How does an antibody grip a surface where greasy side chains sit beside acids, and where small, flexible residues offer little but backbone? Oily groups favor burial, while polar groups need partners to replace the water they give up. That is the problem posed by our target, a MoaD/ThiS family protein from Alphaproteobacteria.

Here is the target: MARVIFYGRLADRAGRERRAPVAGQGETLRHFLTRMAGDDAELAAMLSGQGINFAVNDSIAPPETVIGDADEIAVMPPFSGG

And here is the starting antibody Fv: VH: QVQLQESGPGLVKPSETLSLTCTVSGGSNFKGIPAWGWIRQPPGKGLEWIGSILSSGNANYNPSLKSRVTISVDTSKNQFSLKMNSMTAADTAVYYCAREQIYLDRERYGAYPDTAIYWGQGTLVTVSS VL: QSALTQPPSVSGAPGQRVAISCTGSSANIGAGYYVHWYQQLPRTAPKLLIYGNNKRASGVPDRFSGSQSGTSASLVITGLQPEDEADYFCQSADDSLNALVFGTGTKVTVL

Predicted complex (target, then binder):
Amino acid sequence: MARVIFYGRLADRAGRERRAPVAGQGETLRHFLTRMAGDDAELAAMLSGQGINFAVNDSIAPPETVIGDADEIAVMPPFSGG
Amino acid sequence: QVQLQESGPGLVKPSETLSLTCTVSGGSNFKGIPAWGWIRQPPGKGLEWIGSILSSGNANYNPSLKSRVTISVDTSKNQFSLKMNSMTAADTAVYYCAREQIYLDRERYGAYPDTAIYWGQGTLVTVSS
Amino acid sequence: QSALTQPPSVSGAPGQRVAISCTGSSANIGAGYYVHWYQQLPRTAPKLLIYGNNKRASGVPDRFSGSQSGTSASLVITGLQPEDEADYFCQSADDSLNALVFGTGTKVTVL
């Protein structure tokens, strides 16, 4: 299962870590995060928030990045200071 | 060791747009993620963060300046830039470009990204008629 | 408006210990954001001195140390040297301002 790690103040609302299976081959980060959030409107709003950035395996990742079950996804607050 | 060099005009007329470019050369294999920032310091005053941009093109700005600031990056040229509209005398400052090193530590409970700043040389920009 | 407050100046004789406070709030240091410190020699760019609250940057002597507690941080210089005469700034991030924030700056004078 892919790991989603929330940093900073984001962890206070989402918890530090979530795990979810990647849906088959070719799933993008955008689709995965939407599906992981599911019916959780607060999480969905947080993940789509202004200035939220993502990294996959310590590299900045645009939402179109294809991910897999071995990946670690960092969700970062606005990168000002973190 | 990364090197950062600002270039652009040292004199800007009131109401005009400041345009600065930072050229990045050299480098190190710092752990974590670089962000590319602009910071200014009025003569004899403190430091003010203007904004930063990631290689993805995603930028964050100081909300007090956001309405008149644009930061862009050109990774093919190892450059990033600042445009600041509607300059006034209050905008006279030394402008620094910077590497903001973002470090993610998964083993530290309650971890926040560690963002340390590596500074360019600075360029004085004077706003005068 | 400054989210991080520092004393305007501190002084000490060579060999003495000086401490520089960086006072923040629950929106910055108290939220868990790290504190970094920069030394700015006259007419030069700031230089990274301490990062991650307490880690020395490469080439920084061990007479410089940093700490964080609650909503505040401190930079300590032991064995003060004449070349330590400079301005010192703390830096963190602030959730309410949605920005990187710098301290007001402290001039260290070596007597």
């Amino acid at each position: 299962m892919a790991r989603v790690i929330f940093y900073g103040r984001l962890a206070d609302r989402a918890g530090r870590e979530r795990r979810a299976p990647v849906a088959g081959q070719g799933e993008t980060l955008r689709h995965f995060l939407t599906r992981m959030a599911g019916d959780d409107a607060e999480l969905a709003a947080m993940l789509s928030g202004q200035g939220i950035n993502f990294a996959v395996n310590d590299s900045i990742a645009p939402p179109e990045t294809v991910i897999g079950d071995a990946d670690e996804i960092a969700v970062m607050p606005p990168f000002s200071g973190g | 060791q990364v090197q950062l060099q600002e270039s652009g005009p040292g004199l800007v007329k009131p109401s005009e747009t400041l345009s600065l470019t930072c050229t990045v050369s050299g480098g190190s294999n710092f752990k974590g993620i670089p962000a590319w920032g602009w910071i200014r310091q009025p003569p004899g005053k403190g430091l003010e963060w203007i904004g930063s941009i990631l290689s993805s093109g995603n930028a964050n700005y100081n909300p007090s300046l956001k309405s008149r600031v644009t930061i862009s990056v050109d990774t093919s040229k190892n450059q990033f830039s600042l445009k600041m509209n509607s300059m006034t005398a209050a905008d006279t400052a030394v402008y620094y470009c910077a590497r903001e090193q973002i470090y993610l530590d998964r083993e530290r409970y309650g971890a926040y990204p560690d963002t340390a700043i590596y500074w360019g040389q600075g360029t004085l920009v004077t706003v005068s008629s | 408006q400054s989210a991080l407050t520092q004393p305007p100046s501190v002084s000490g004789a060579p060999g003495q210990r000086v401490a520089i406070s960086c006072t923040g709030s629950s929106a910055n240091i108290g939220a868990g954001y790290y504190v970094h410190w920069y030394q700015q020699l006259p007419r030069t760019a700031p230089k990274l001195l301490i990062y991650g609250n307490n880690k020395r940057a490469s080439g920084v002597p061990d007479r410089f140390s940093g700490s964080q507690s609650g909503t505040s941080a401190s930079l300590v210089i032991t064995g003060l040297q004449p070349e330590d005469e400079a301005d010192y700034f703390c830096q963190s991030a602030d959730d309410s301002l949605n920005a990187l924030v710098f301290g007001t700056g402290t001039k260290v004078t070596v007597l």

Heavy and light always denote the antibody's chains, each numbered sequentially. Every structure and binding effect here comes from prediction rather than laboratory measurement. The starting design is our first lead.

## Trial 1: light 98

We begin with light p.Asn98Gly, and predicted binding persists essentially unchanged. In CDR-L3, asparagine only grazes target Ser80, and glycine grazes Ser80 and Gly81, so there seems little to lose. We keep asparagine.

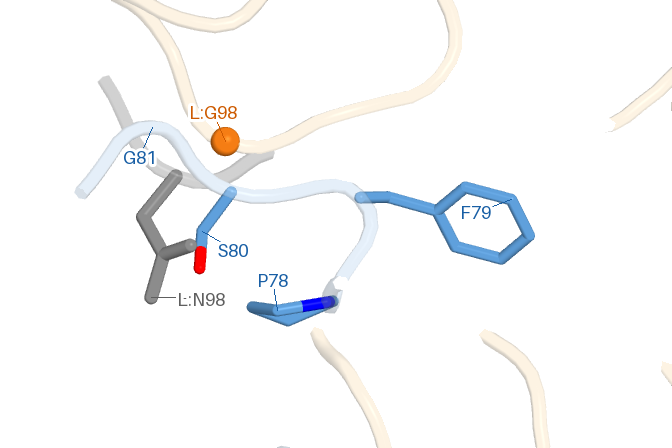
Light p.Asn98Gly near target Pro78 to Gly81, with the old side chain gray, the new residue orange and the target blue. Throughout, dashed lines are the polar contacts of just the one model drawn; the text follows the consensus of the predictions, so the two can differ.

## Trial 2: light 100

With light p.Leu100Gln, the binder likely ranks alongside the current lead. Leucine rests against target Ser80, whereas glutamine merely brushes Gly81. That contact appears dispensable, but without a gain, leucine stays.

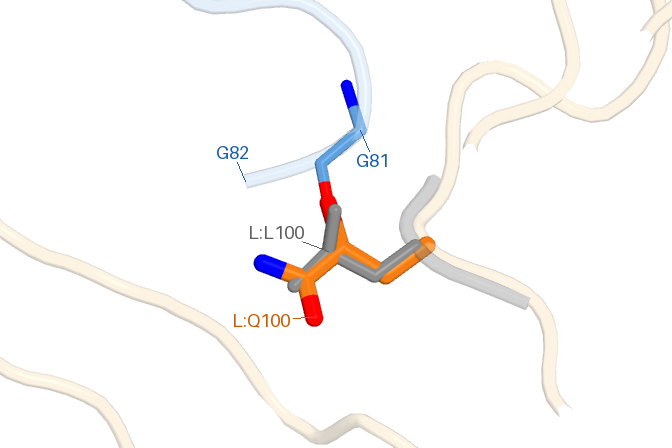
Light p.Leu100Gln near target Gly81 and Gly82, the old binder overlaid on the new pose.

## Trial 3: heavy 33, 105, 113 and 115

For the variant combining heavy p.Ile33Trp, p.Asp105Asn, p.Pro113Lys and p.Thr115Gln, predicted affinity declines. In the current lead, Ile33 of CDR-H1 nestles against target Asp58, Ile60 and Met76. In CDR-H3, Pro113 meets target Tyr7, while Asp105 and Thr115 skim Tyr7 and Phe79 respectively. The variant cannot be placed reliably, so we drop it without knowing which edit is responsible.

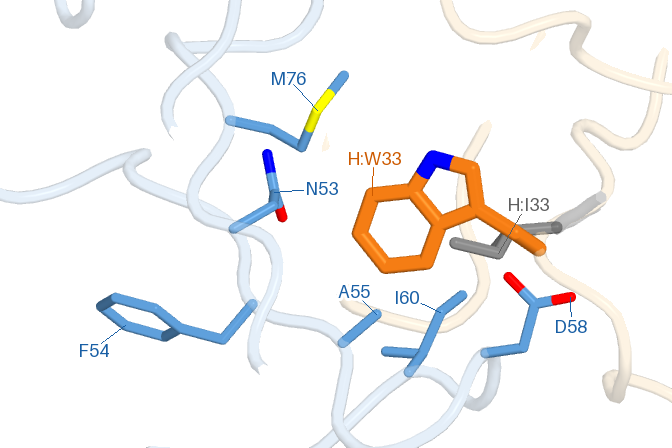
Heavy p.Ile33Trp among target Asp58, Ile60 and Met76.

## Trial 4: heavy 104

Modelled with the target, heavy p.Leu104Arg seems a weaker binder. This CDR-H3 leucine lies against target Tyr7 and Met76, and arginine yields no trustworthy pose. A charge probably suits that hydrophobic patch poorly, and we retain leucine.

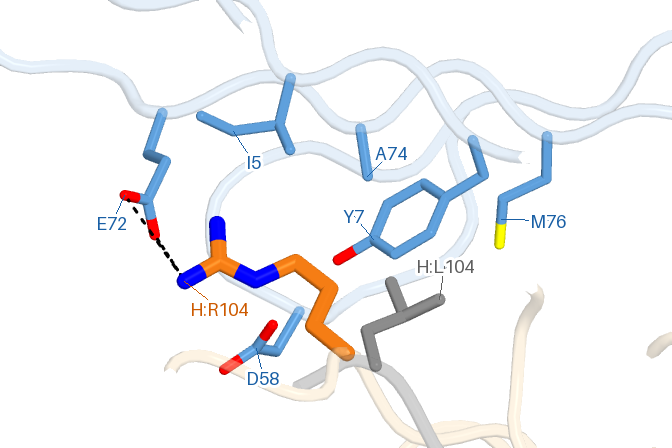
Heavy p.Leu104Arg beside target Tyr7 and Met76.

## Trial 5: heavy 56

Heavy p.Ser56Thr likely favors complex formation. In CDR-H2, serine hardly reaches target Ile60, but threonine settles against both Ile60 and Pro62. Its extra methyl plausibly fills a small gap, and this becomes the current lead.

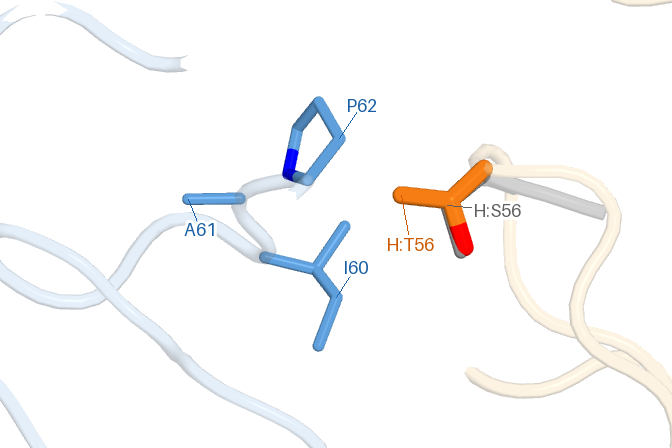
Heavy p.Ser56Thr beside target Ile60 and Pro62.

## Trial 6: heavy 56 and light 96

With heavy p.Thr56Phe and light p.Ser96Met together, the predicted complex weakens. Phenylalanine adds target Ala61 to threonine's partners, but heavy Pro113 loses target Pro77. Neither residue at light 96 engages the target consistently. The ring may be too bulky, though the edits cannot be separated, and both go.

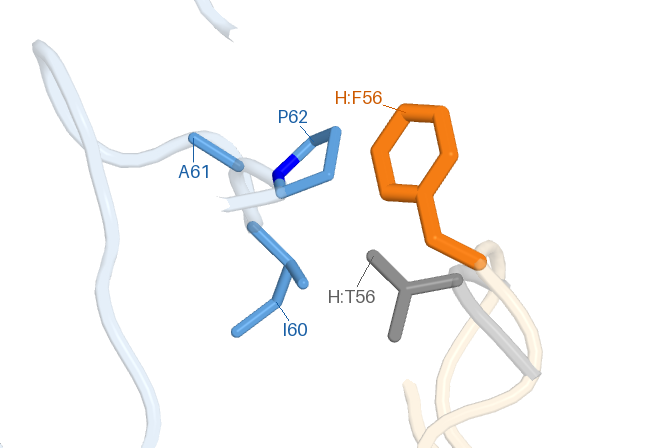
Heavy p.Thr56Phe beside target Ile60, Ala61 and Pro62.

## Trial 7: heavy 60

Next comes heavy p.Asn60Pro, and predicted binding deteriorates. This CDR-H2 asparagine leans on target Phe79, while proline only skims Phe79 and Gly81. Looser contact and a constrained backbone may both cost something, so asparagine stays.

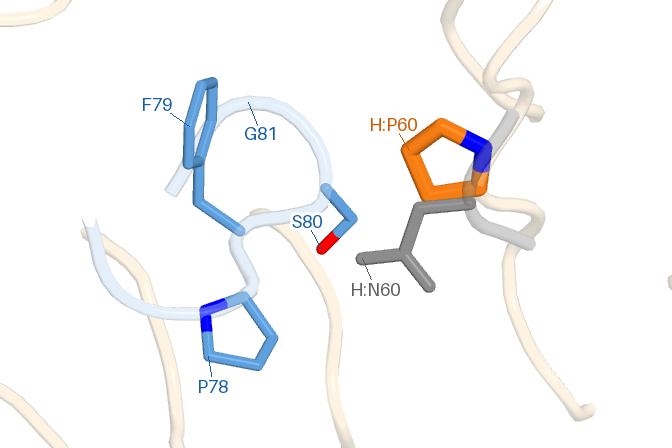
Heavy p.Asn60Pro near target Phe79 and Gly81.

## Trial 8: light 99

With light p.Ala99Pro, the binder likely ranks below the current lead. Alanine has no consistent partner, and proline gains target Phe79, so the contacts do not explain the decline. Proline may strain CDR-L3, and we keep alanine.

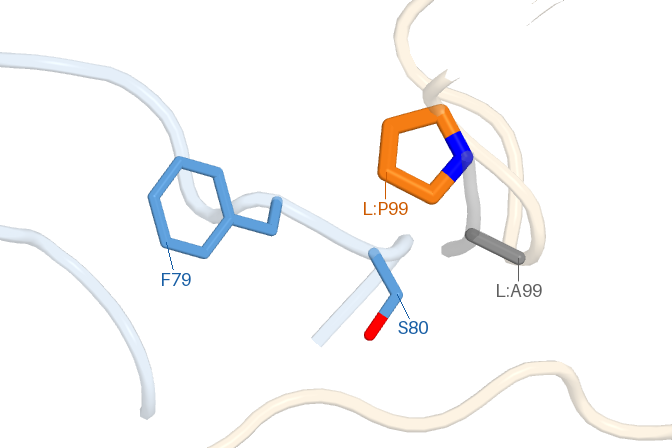
Light p.Ala99Pro near target Phe79 and Ser80.

## Trial 9: heavy 52

For heavy p.Ser52Glu, computed affinity holds steady. This CDR-H2 serine has no lasting contact in the current lead, and glutamate just brushes target Phe79 and Ser80. Neighbors gain contact with those two, but heavy Pro113 leaves target Pro77 and light Asp95 loses its salt bridge to target Arg9. The changes may cancel, and serine stays.

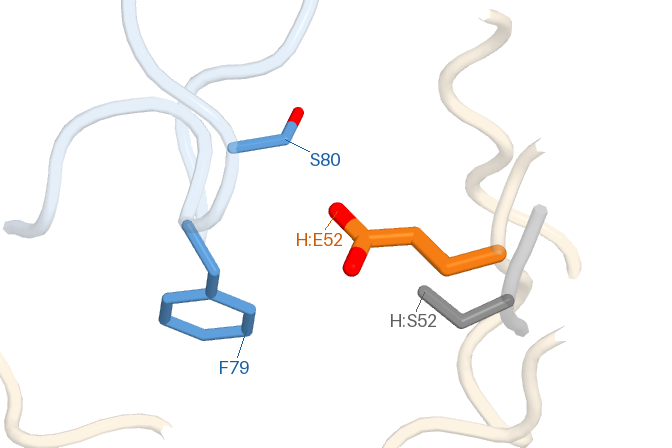
Heavy p.Ser52Glu near target Phe79 and Ser80.

## Trial 10: heavy 104 and 106, light 95 and 98

The model makes heavy p.Leu104Gly and p.Arg106Tyr, combined with light p.Asp95Ser and p.Asn98Tyr, a far weaker binder. The edits remove the leucine covering target Tyr7 and Met76, the arginine bridging target Asp58 and Glu72, and the aspartate paired with target Arg9. Light Asn98 only grazes target Pro78 beforehand. No dependable pose emerges, perhaps because so much goes at once, and we discard all four.

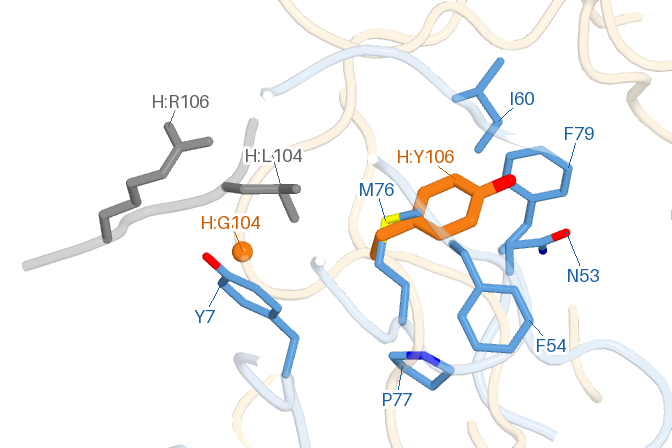
Heavy p.Arg106Tyr and p.Leu104Gly overlaid on the earlier pose, with target Tyr7, Ile60, Met76 and Phe79.

## Trial 11: heavy 54

Heavy p.Leu54Ile likely disfavors complex formation. Both isomers meet target Asn53 and Ile60, although the salt bridge between light Asp95 and target Arg9 disappears. Trial 9 tolerates that loss, so the contacts leave the cause unclear. We keep leucine.

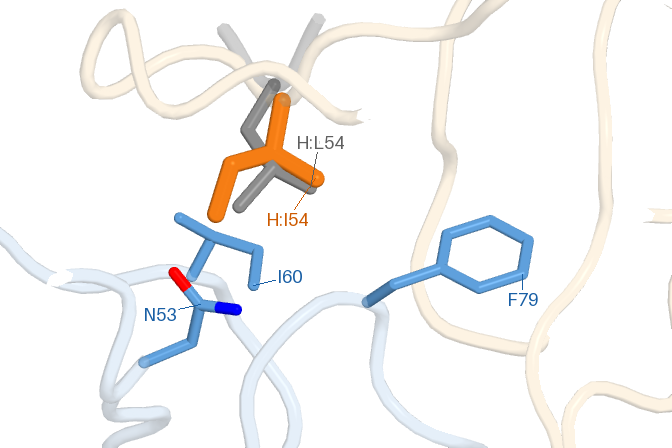
Heavy p.Leu54Ile beside target Asn53 and Ile60.

## Trial 12: heavy 33 and 60

Owing to heavy p.Ile33Leu and p.Asn60Asp, the modelled complex strengthens. Leucine keeps target Asp58 and Ile60 and trades Met76 for Ser59. Where asparagine simply touches target Phe79, aspartate hydrogen-bonds to its backbone and to Ser80, a role that suits a carboxylate. Backbone hydrogen bonds also appear from heavy Gly32 to target Ile60 and from light Ala99 to target Ser80. The pair shares the credit and joins the current lead.

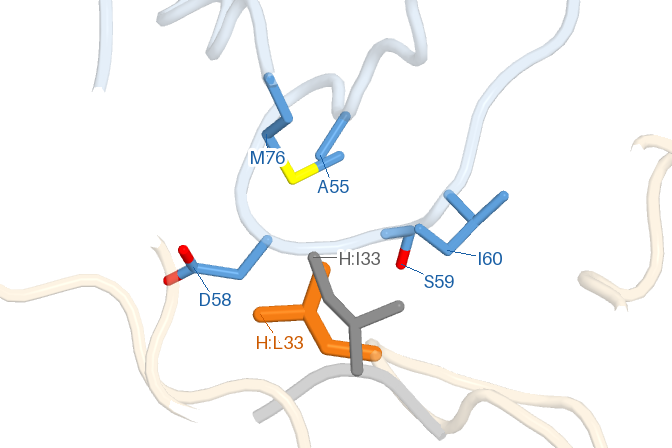
Heavy p.Ile33Leu beside target Asp58, Ser59, Ile60 and Met76.

## Trial 13: light 100

Turning to light p.Leu100Val, we see predicted binding deteriorate. Either side chain only grazes target Phe79 and Ser80. Light Tyr33 gains target Gly81 while heavy Pro113 loses target Met76, so any cause may be indirect. Leucine stays.

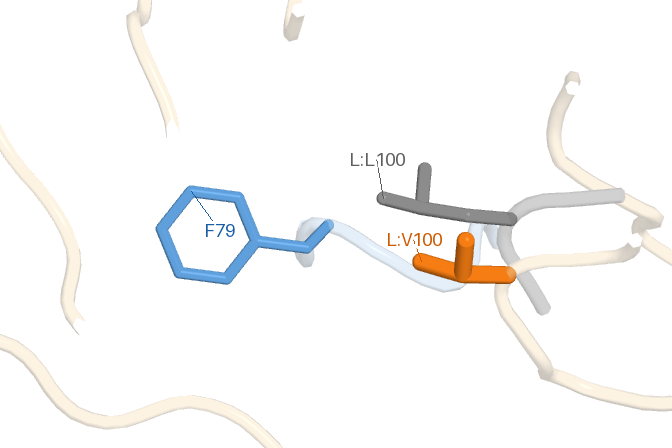
Light p.Leu100Val near target Phe79.

## Trial 14: heavy 58 and 113

With heavy p.Asn58Ser and p.Pro113Ile, the binder likely falls below the current lead. Serine preserves the hydrogen bond to target Asn53, but isoleucine exchanges proline's partners, target Tyr7, Met76 and Pro77, for Phe79. Heavy Ala111 and Tyr112 release target Gly8, heavy Tyr109 bonds there instead, and heavy Arg106 fits less closely against target Glu72. This CDR-H3 rearrangement may be costly, and we decline the pair.

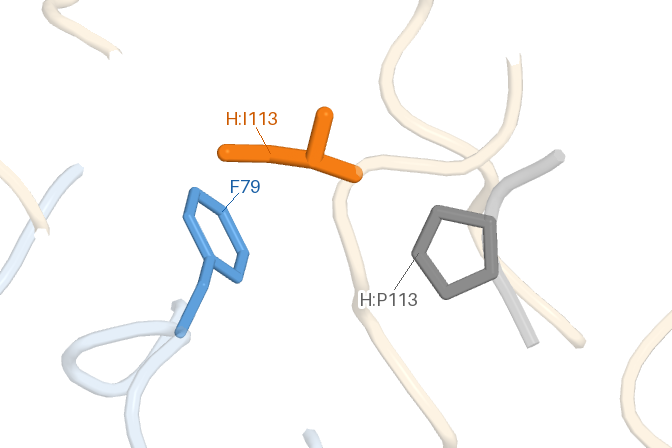
Heavy p.Pro113Ile beside target Phe79, the old binder overlaid on the new pose.

## Trial 15: light 95

For light p.Asp95Glu, predicted affinity stays level. The longer acid gives up the salt bridge to target Arg9 and just brushes Gly81, while light Tyr33 and Asn98 gain target Gly81 and Gly82 respectively. Again the bridge looks replaceable, though we keep aspartate.

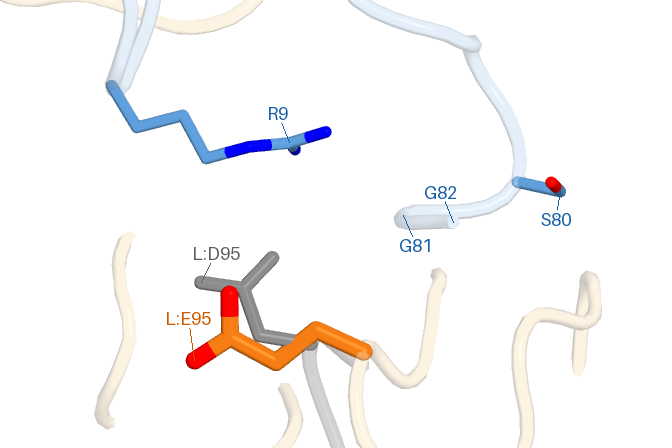
Light p.Asp95Glu near target Arg9 and Gly81.

## Trial 16: heavy 55

In the modelled complex, heavy p.Ser55Tyr appears a stronger binder. This CDR-H2 serine scarcely meets target Ile60, whereas tyrosine lies against it and hydrogen-bonds to its backbone. A ring tipped with a hydroxyl seems to suit that mixed surface. Heavy Tyr112 also gains a hydrogen bond to the backbone of target Arg9, and we adopt the edit.

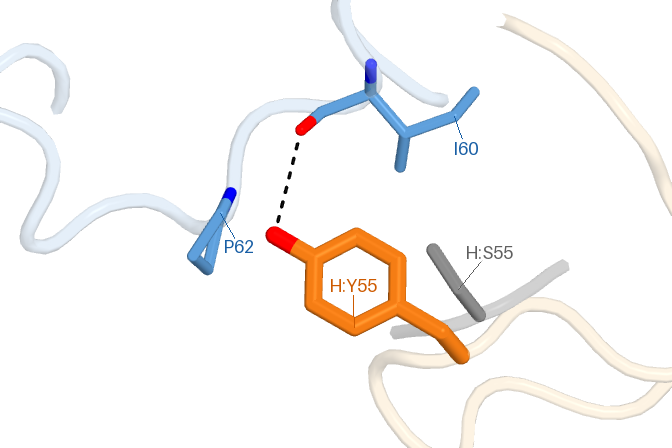
Heavy p.Ser55Tyr beside target Ile60 and Pro62.

## Trial 17: heavy 58, 100, 110 and 113

Together, heavy p.Asn58Ser, p.Glu100Val, p.Gly110Glu and p.Pro113Leu likely favor complex formation. The pose shifts, and serine hydrogen-bonds to target Asn53, which asparagine now only grazes. Leucine takes target Phe79 in place of Tyr7, Met76 and Pro77. Glu110 gives up glycine's backbone bond to target Gly8, and heavy 100 has no regular partner either way. Heavy Tyr109 gains target Ile5, while heavy Arg106 loses its backbone bond to target Arg16.

Trial 14 makes similar contacts at heavy 58 and 113 with the opposite outcome, so context probably matters. No edit earns individual credit, and all four enter the current lead.

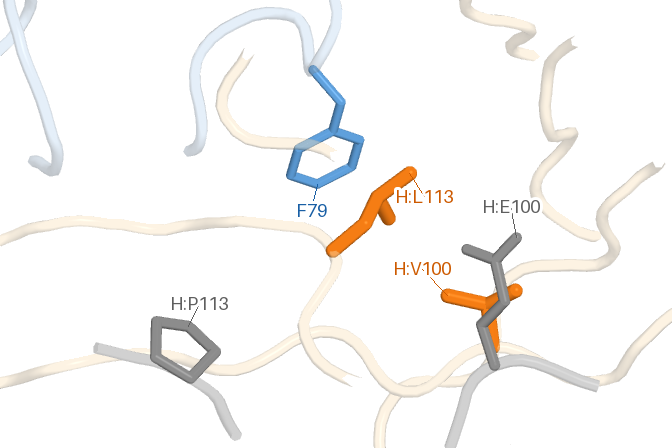
Heavy p.Pro113Leu and p.Glu100Val with target Phe79, the old binder overlaid on the new pose.

## Trial 18: heavy 113

Owing to heavy p.Leu113Phe, the predicted complex weakens. The ring keeps target Phe79 and adds Met76 and Pro77, but heavy Ile102 loses Phe79 and heavy Ala111 loses Met76. It seems to crowd out its neighbors, so leucine stays.

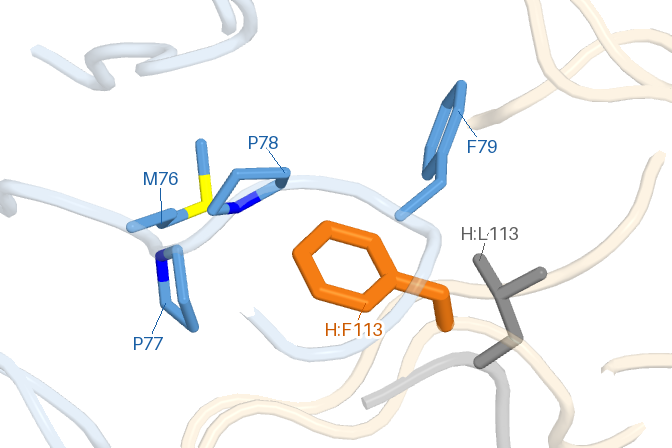
Heavy p.Leu113Phe among target Met76, Pro77 and Phe79.

## What this target wants

The best design comes from trial 17 and is predicted to bind far better than the start, with a confidently modelled interface. It carries heavy p.Ile33Leu, p.Ser55Tyr, p.Ser56Thr, p.Asn58Ser, p.Asn60Asp, p.Glu100Val, p.Gly110Glu and p.Pro113Leu, with the light chain unchanged.

Here is its sequence: VH: QVQLQESGPGLVKPSETLSLTCTVSGGSNFKGLPAWGWIRQPPGKGLEWIGSILYTGSADYNPSLKSRVTISVDTSKNQFSLKMNSMTAADTAVYYCARVQIYLDRERYEAYLDTAIYWGQGTLVTVSS VL: QSALTQPPSVSGAPGQRVAISCTGSSANIGAGYYVHWYQQLPRTAPKLLIYGNNKRASGVPDRFSGSQSGTSASLVITGLQPEDEADYFCQSADDSLNALVFGTGTKVTVL

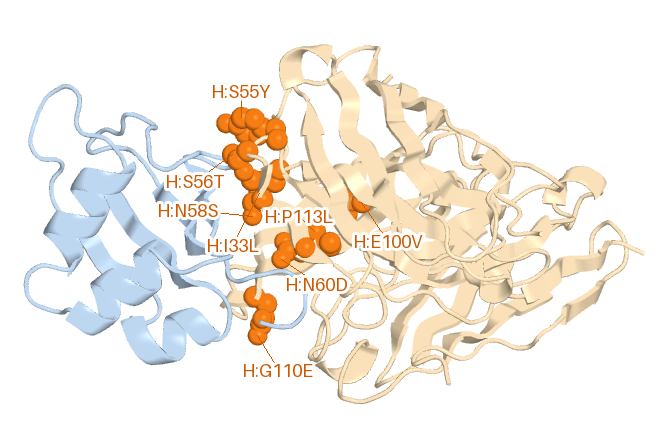
The final complex, target pale blue and binder pale orange, with side chains that differ from the start as orange spheres.

The predictions favor close hydrophobic cover with well-placed polar partners. Around target Ile60 and Pro62, that means heavy Leu33, Leu54, Tyr55 and Thr56, with the tyrosine also bonding to backbone. Target Tyr7 and Met76 take nonpolar heavy Leu104 and Ala111, while target Phe79 takes aliphatic heavy Ile102 and Leu113.

On the polar side, heavy Arg106 pairs with target Asp58 and Glu72, heavy Ser58 with target Asn53, and heavy Tyr109 with target Gly8 and Glu17. Heavy Asp60 and light Asn98 hydrogen-bond to the backbone of the target's tail.

The predictions argue against arginine at heavy 104, proline at heavy 60 or light 99, isoleucine at heavy 54, valine at light 100, and phenylalanine at heavy 113. On this surface, they favor a side chain that fits with its neighbors over one that simply touches more of the target.